# Editing an antibody Fv against a NEDD8 family protein

Target, a NEDD8 family protein from Opisthokonta: MQIKVKTLTGRDMPLDVEPQDKIIRIKEMMEEKEGISPAQQRLIFNGSQLNDDQTVQEAGIQAGASLHLVLTLRGGN

Starting Fv, with heavy chain (HC) and light chain (LC) each numbered sequentially: VH: QVQLQQSGAELARPGASVKLSCKASGYTFTTGTMQWLKQRPGQGLEWIGAIYPEPGFAKFTQKFKDKATLTADKSSTTAYMQLSSLASEDSAVYYCARLGYRPSNGWYWGQGTTLTVSS VL: QAVVTQESALTTSPGETVTLTCRSSTGAVTTSNYANWVQEKPDHLFTGLIGGTSNRYPGVPARFSGSLIGDKAALIITGAQTEDEAIYFCALFYNDVYVFGGGTKLTVL

Computed backbone of the complex, before any changes:
């Protein structure tokens, strides 16, 4: 199923995911596209931060869902 | 240059609420977090929380999760912190600080807002 | 909740090297704690000095350096100046939040 991840620059990045995929897999796909390591990524969906070990299905993510990609609060270290 | 201009001193009564502001300029507001900190005399510096201006997601330490609310207005490039159910221990100087996503962005601080809670 | 501990006060003289330390209650400080150092001067003037253990922020004088020493983060001032008299805070990163130490008051006599 297709979802969208909005980047820090405001672009929507379409991704194809499966219900059993874990959130860490989404971060790996974003690393391939944006060069940001998964350890720096935070994914926000419906006002909540997603955990790496959740599945797409467990997080309630459905086709056409929009996620926000932000970076960790550690800042410019 | 990055500048953070905080709102003026506040005097409040116990049980009231107050909303502090932090006007940002000199950078793209969505390219960093706005952090908030508390300093009481002799008590050092406490990190309250931070907000990502897009999408408006905020995180807090456990101590402040029921005390503080963070918001951001992208159109005015202003961050806000509301403190509720004020008590004497909330009397302090409050700072906003911007930490960018890259090392070269630095760590810039506002001038502070003094809050006095007095019965 | 992690506790970050700093010396309460240190005294040095102009030209001397002084080391401020930052200890974690959770164990040895590592690069994963992204130690930050900030200087507070009179009238609530805060300046970020060091981030990510050892990276000087833009405009910070070269006499300030950061490292890990033993189990602690350290701020080293090589050739202290009278203008360095200030309060120095460290902050350590834990589980997506920073925790500040109590600050070290540095006196330069």
């Amino acid at each position: 199923m297709q979802i969208k991840v909005k980047t820090l620059t405001g672009r929507d990045m379409p991704l194809d995911v499966e219900p059993q995929d874990k959130i860490i897999r989404i971060k790996e796909m974003m690393e391939e596209k944006e060069g940001i390591s998964p350890a720096q990524q935070r994914l926000i969906f419906n006002g909540s931060q997603l955990n790496d070990d959740q599945t797409v299905q467990e997080a309630g993510i459905q086709a056409g869902a929009s996620l926000h990609l932000v970076l960790t609060l550690r800042g410019g270290n | 240059q990055v500048q953070l201009q905080q709102s003026g001193a506040e005097l409040a009564r116990p049980g009231a609420s107050v909303k502090l502001s932090c006007k940002a300029s000199g950078y793209t507001f969505t390219t960093g977090t706005m952090q908030w900190l508390k300093q009481r005399p002799g008590q050092g510096l406490e990190w309250i929380g931070a907000i990502y201006p897009e999408p408006g997601f905020a995180k807090f330490t456990q101590k402040f999760k029921d005390k503080a609310t963070l918001t951001a207005d992208k159109s005015s490039t202003t961050a806000y912190m509301q403190l509720s159910s004020l008590a004497s221990e909330d009397s302090a100087v409050y700072y906003c600080a911007r930490l960018g996503y890259r090392p070269s962005n630095g760590w810039y601080w506002g001038q502070g807002t003094t809050l006095t809670v007095s019965s | 909740q992690a506790v970050v501990t700093q010396e309460s006060a240190l005294t040095t003289s102009p030209g001397e090297t002084v080391t401020l330390t930052c200890r974690s209650s959770t164990g040895a400080v590592t690069t994963s704690n992204y130690a930050n150092w900030v200087q507070e001067k009179p009238d609530h003037l805060f300046t970020g000095l060091i981030g990510g253990t050892s990276n000087r922020y833009p405009g910070v004088p070269a006499r300030f350096s950061g490292s890990l020493i033993g189990d602690k983060a350290a701020l080293i001032i090589t050739g202290a100046q009278t203008e360095d008299e200030a309060i120095y805070f460290c902050a350590l990163f834990y589980n997506d939040v920073y925790v500040f130490g109590g600050g070290t008051k540095l006196t330069v006599l």

All structures and outcomes here were computed from predicted interfaces rather than measured.

## Design 1: HC F57->P / HC L99->S / LC F93->G

Given these edits, the variant was expected to fall far short of its parent, the starting Fv, in binding the target. No reliable pose emerged. In the parent, HC F57 had rested against target I44, G47 and Q49, HC L99 against target G75, and LC F93 against target L73 and R74. Shrinking three hydrophobic side chains at once probably removed too much contact surface.

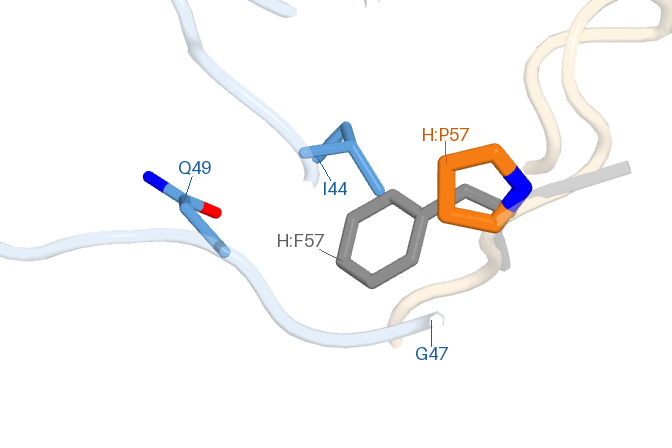
HC F57->P, laid onto the parent's pose near target I44, G47 and Q49, with the old side chain gray, the new one orange and target residues blue. The close-ups each come from a single predicted structure, whose polar contacts are dashed; some don't hold up in repeat predictions, and the text doesn't count them.

## Design 2: HC T31->D / HC P103->V / LC F93->V

Bearing these substitutions, the binder was predicted to bind more strongly, and it became the parent. HC V103 kept proline's contact with target G76 but not N77, LC V93 only grazed target L73, and HC position 31 stayed out of contact. The gains lay elsewhere: HC F57 reached target S48, while LC G52 and D96 hydrogen-bonded to the backbone of target G75 and L73, respectively. The target's C-terminal tail may have settled better, though no single edit could be credited.

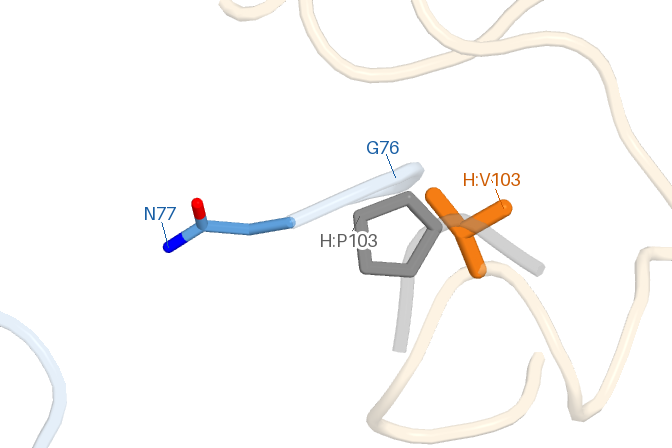
HC P103->V beside target G76 and N77.

## Design 3: HC E54->R / HC L99->K / LC Y98->F

Scoring these edits suggested poorer binding, so the parent was kept. HC R54 traded glutamate's hydrogen bond with target H68 for one to the backbone of target L8. HC K99 only brushed the tail where leucine had packed, and LC F98 lacked the hydroxyl that had bonded to target G75. The new positive charges, near target K6 and R74, were plausibly unwelcome.

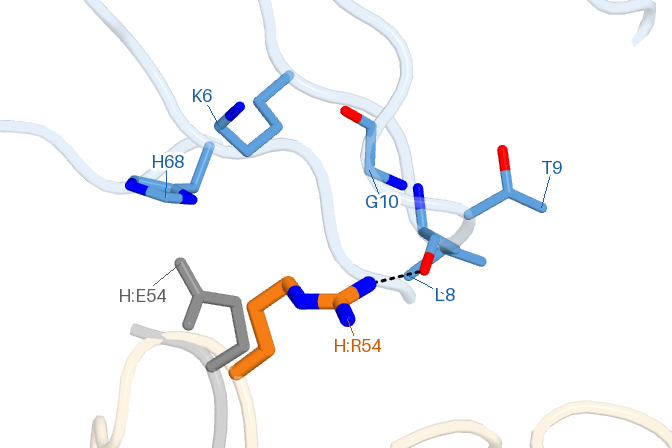
HC E54->R among target K6, L8, T9, G10 and H68.

## Design 4: HC N105->S

Given this edit, the variant was expected to roughly equal the parent in binding, and it was not adopted. Neither asparagine nor serine at this CDR-H3 position made lasting contact with the target.

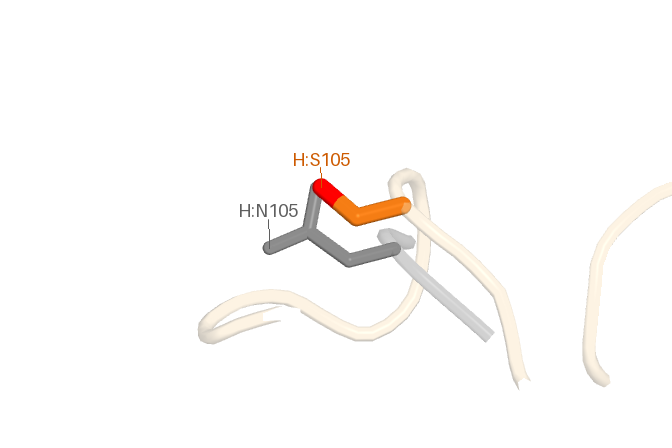
HC N105->S, with no target residue near enough to draw.

## Design 5: HC E54->D / LC N55->S / LC Y98->M

Bearing these substitutions, the binder was predicted to bind more strongly, and it replaced the parent. The shorter HC D54, in CDR-H2, formed a salt bridge with target K6 in place of glutamate's bond to H68. HC K59 and LC D96 gained hydrogen bonds to target Q49 and T72, respectively. These gains apparently outweighed the hydrogen bonds to the tail lost at LC positions 34, 55 and 98, although no edit was tested alone.

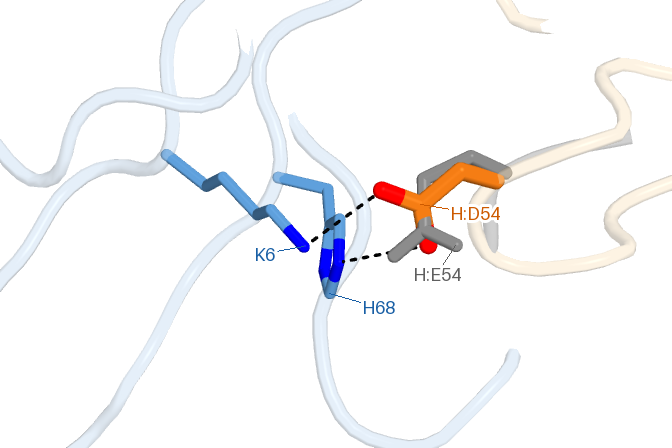
HC E54->D beside target K6 and H68.

## Design 6: HC F57->Y / LC Y34->N / LC S54->T

Scoring this combination suggested poorer binding, and it was set aside. HC Y57 retained contact with target I44 and hydrogen-bonded to Q49, but gave up phenylalanine's packing across G47 to Q49. HC K59 lost its own bond to target Q49, so one polar partner seemingly just replaced another. LC N34 still met target R74, and LC position 54 stayed out of contact.

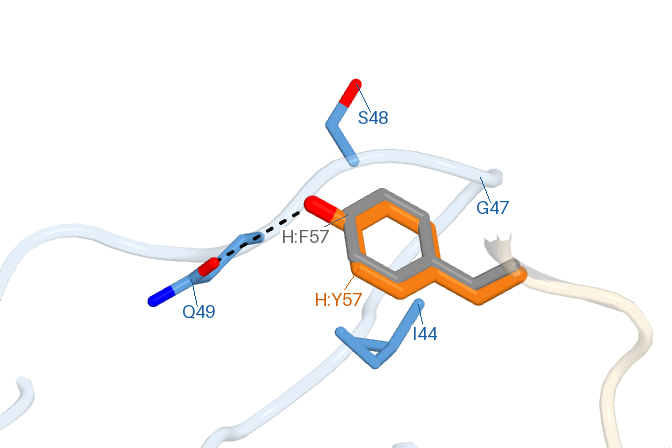
HC F57->Y against target I44, G47, S48 and Q49.

## Design 7: HC A50->V / HC Y52->F / LC Y34->D

Given these edits, the variant was expected to bind far more weakly than the parent, which remained. Without a hydroxyl, HC F52 lost the hydrogen bond to the backbone of target L71. Target L73 parted from HC positions 33, 50 and 52 and met HC L99 instead, perhaps displaced by the bulkier valine. A new salt bridge between LC D34 and target R74 did not compensate.

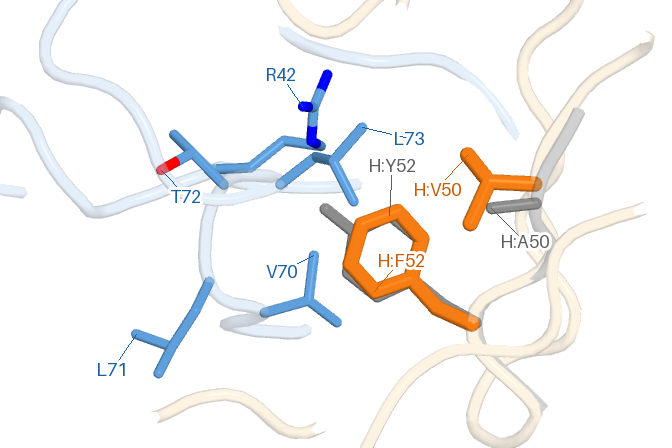
HC Y52->F and HC A50->V near target R42, V70, L71, T72 and L73.

## Design 8: HC F57->Y / HC Y101->F / LC Y34->N

Bearing these substitutions, the binder was predicted to bind less strongly and was dropped. HC F101 preserved the contacts with target L8 and L71 and added a hydrogen bond from its backbone to target R74. HC Y57 again bonded to target Q49 at the cost of contact with G47, while LC N34 stayed against target R74. The two edits shared with design 6 were the likelier causes, but their effects could not be separated.

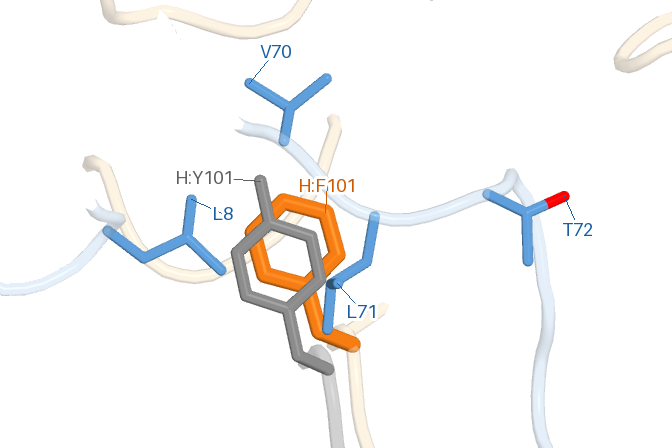
HC Y101->F near target L8, V70, L71 and T72.

## Design 9: HC A50->M / LC G52->T / LC D96->N

Scoring these edits suggested poorer binding, leaving the parent in place. In CDR-L3, the neutral LC N96 kept aspartate's hydrogen bonds to target T72 and L73 but lost the salt bridge with R42. LC T52 exchanged glycine's backbone pairing with target G75 for a bond to G76. HC M50, like valine before it, made no steady contact, and target L73 shifted toward HC L99 and LC M98.

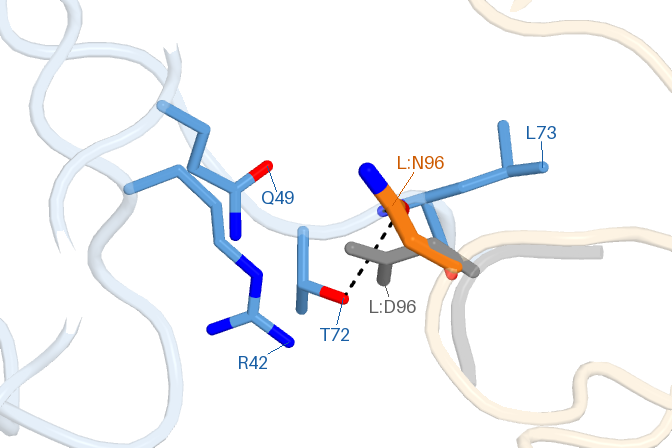
LC D96->N near target R42, Q49, T72 and L73.

## Design 10: HC F57->L / HC G100->M / LC D96->S

Given these edits, the variant was expected to fall far below the parent in binding, and it was discarded. The complex could not be modelled with confidence. Leucine removed the flat HC ring covering target I44, and serine removed the LC charge facing target R42. HC G100 had made no steady contact, though methionine there may have constrained CDR-H3.

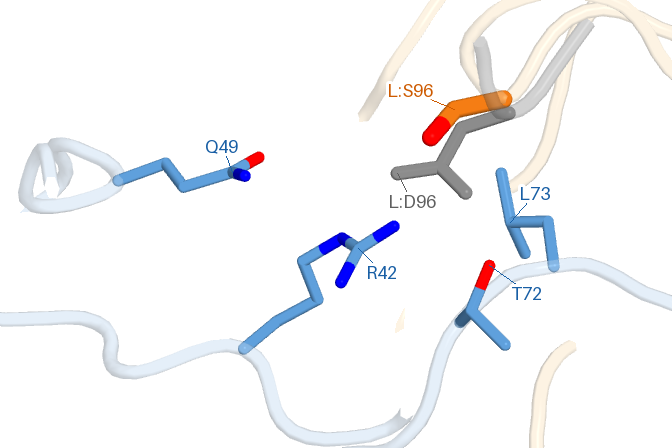
LC D96->S, laid onto the parent's pose near target R42, Q49, T72 and L73.

## Design 11: HC T33->V / HC F57->Y / LC D96->R

Bearing these substitutions, the binder was predicted to bind far less strongly and was not kept. Again the pose was uncertain. LC R96 put a positive charge where aspartate had paired with target R42, making repulsion a reasonable suspect. The other edits, at HC residues that had touched target L73 and I44, may have contributed.

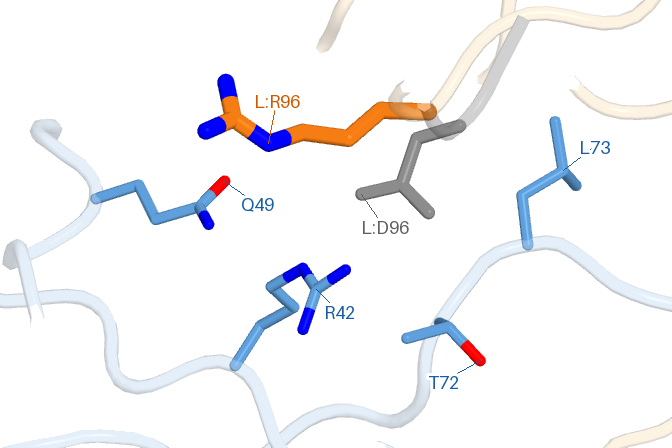
LC D96->R near target R42, Q49, T72 and L73.

## Design 12: LC D96->A

Scoring this edit suggested much poorer binding, so the aspartate stayed. Alanine only skimmed target R42 and L73, forfeiting the salt bridge and the hydrogen bonds to target T72 and L73. HC Y52 also lost touch with target L73, and HC K59 with target Q49. As a lone edit, it showed directly how heavily the modelled interface relied on LC D96.

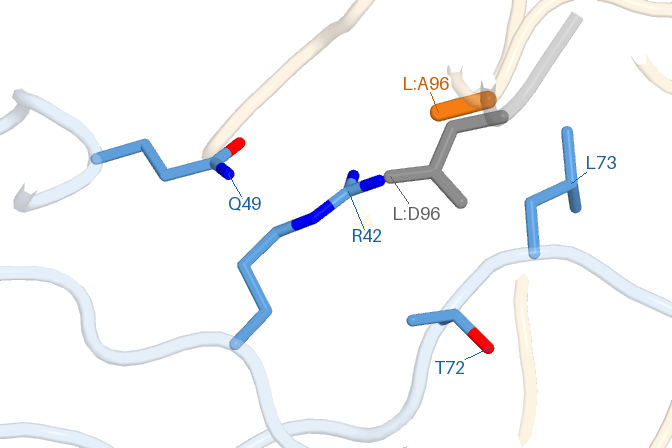
LC D96->A near target R42, Q49, T72 and L73.

## Design 13: HC F57->Y / LC Y57->N / LC D96->W

Given these edits, the variant was expected to bind more weakly than the parent, which was retained. LC W96 spread across target Q40 to R42 and V70 to T72, but lacked aspartate's polar bonds. HC Y57 turned toward target R42, leaving G47 to Q49, and LC N57 lost tyrosine's faint contact with the tail. Broad packing apparently made up for the lost charge pair only in part.

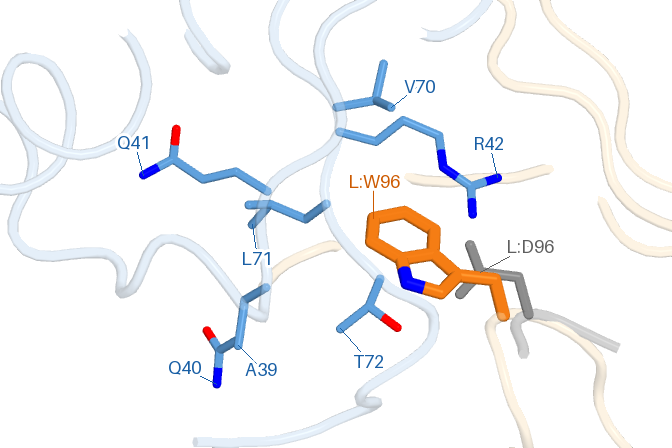
LC D96->W against target A39 to R42 and V70 to T72.

## Design 14: HC N105->S

Bearing this substitution, the binder was predicted to bind more strongly, and it became the parent. Serine still made no steady contact, but HC Y101 gained contact with target V70 and a hydrogen bond from its backbone to target R74, and LC Y34 reached target T72. Meanwhile HC A50, HC Y52 and LC D96 lost interactions with target L73. The edit had been roughly neutral in design 4, so any benefit was probably indirect, through the shape of CDR-H3, and dependent on the parent.

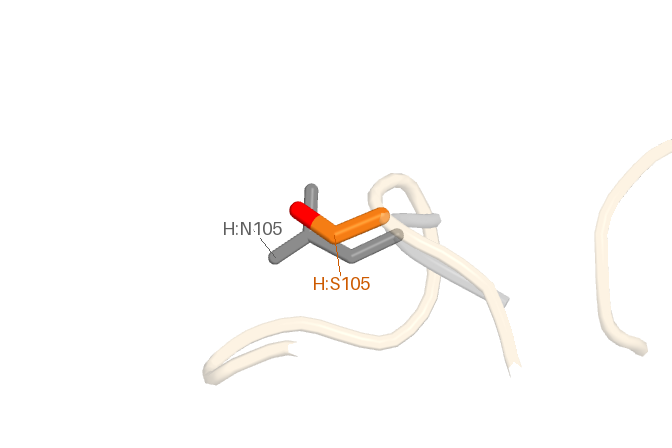
HC N105->S, with no target residue in drawing range.

## Design 15: HC V103->P / HC S104->Y / HC S105->Y

Scoring these edits suggested much poorer binding, and they were not carried forward. Valine had packed against target G76 and paired with its backbone, whereas HC P103, with no amide hydrogen to donate, did neither. HC Y105 reached target G76, HC Y104 found no partner, and HC Y101 lost its recent gains. Proline had been tolerated in the starting Fv, so the two bulky neighbours may have helped distort the loop.

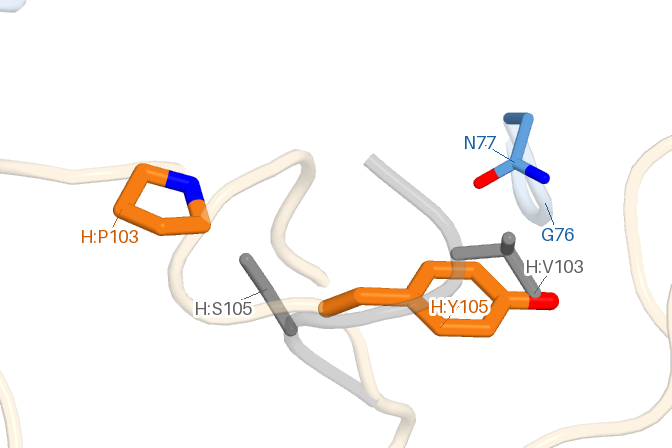
HC V103->P and HC S105->Y near target G76 and N77, with the old binder laid onto the new pose.

## Design 16: HC K59->L / LC N36->H / LC G52->L

Given these edits, the variant was expected to fall short of the parent in binding, and the parent stood. HC L59 removed a positive charge near target R42 and touched target L73, but sacrificed the hydrogen bond to Q49. LC H36 bonded to the backbone of target G75, while LC L52 lay along target R74 to G76 without glycine's backbone pairing. The added bulk made new contacts but may have crowded the tail.

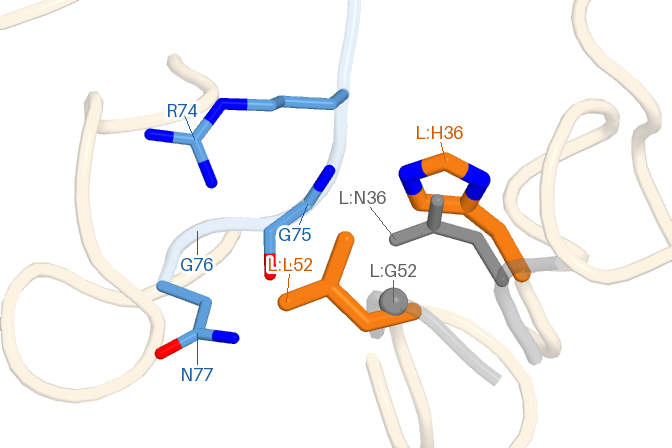
LC G52->L and LC N36->H beside target R74 to N77.

## The resulting Fv

Design 14 was the best overall, with a confidently modelled interface and far better predicted binding than the start. It carried HC T31->D / E54->D / P103->V / N105->S and LC N55->S / F93->V / Y98->M.

Final sequence: VH: QVQLQQSGAELARPGASVKLSCKASGYTFTDGTMQWLKQRPGQGLEWIGAIYPDPGFAKFTQKFKDKATLTADKSSTTAYMQLSSLASEDSAVYYCARLGYRVSSGWYWGQGTTLTVSS VL: QAVVTQESALTTSPGETVTLTCRSSTGAVTTSNYANWVQEKPDHLFTGLIGGTSSRYPGVPARFSGSLIGDKAALIITGAQTEDEAIYFCALVYNDVMVFGGGTKLTVL

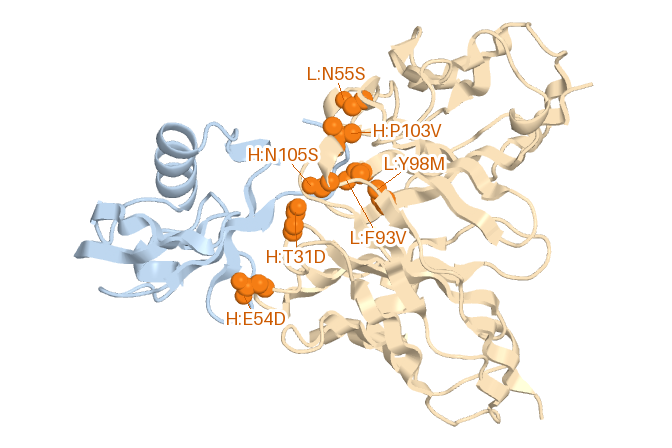
The final complex, with the target pale blue, the binder pale orange and side chains changed from the start as orange spheres.

## What the predictions favored for this target

The predictions favored acidic side chains opposite the target's basic residues. The clearest case was LC D96, paired with target R42 and hydrogen-bonded to T72; every design that replaced it fared worse. HC D54 suited target K6 and H68, though it arrived with other edits.

The target's hydrophobic face was best served by aromatic rings: HC F57 over target I44 and G47 to Q49, HC Y101 against target L8, V70 and L71, and HC Y52 with its hydroxyl on the backbone of target L71. The tail was held by HC T33, HC W47 and LC V93 around target L73, by HC L99 and LC Y34 against target R74, and by backbone pairing of LC G52 with target G75 and HC V103 with target G76.

Designs scored worse with positive charge at HC 54, HC 99 or LC 96, with replacements for HC F57, and with added bulk at HC 50, HC 104 and 105, or LC 52. Those warnings came from combined edits and are less certain than the case for LC D96. Overall, the predictions favored matched charges, aromatic cover and room for the tail's backbone to form hydrogen bonds.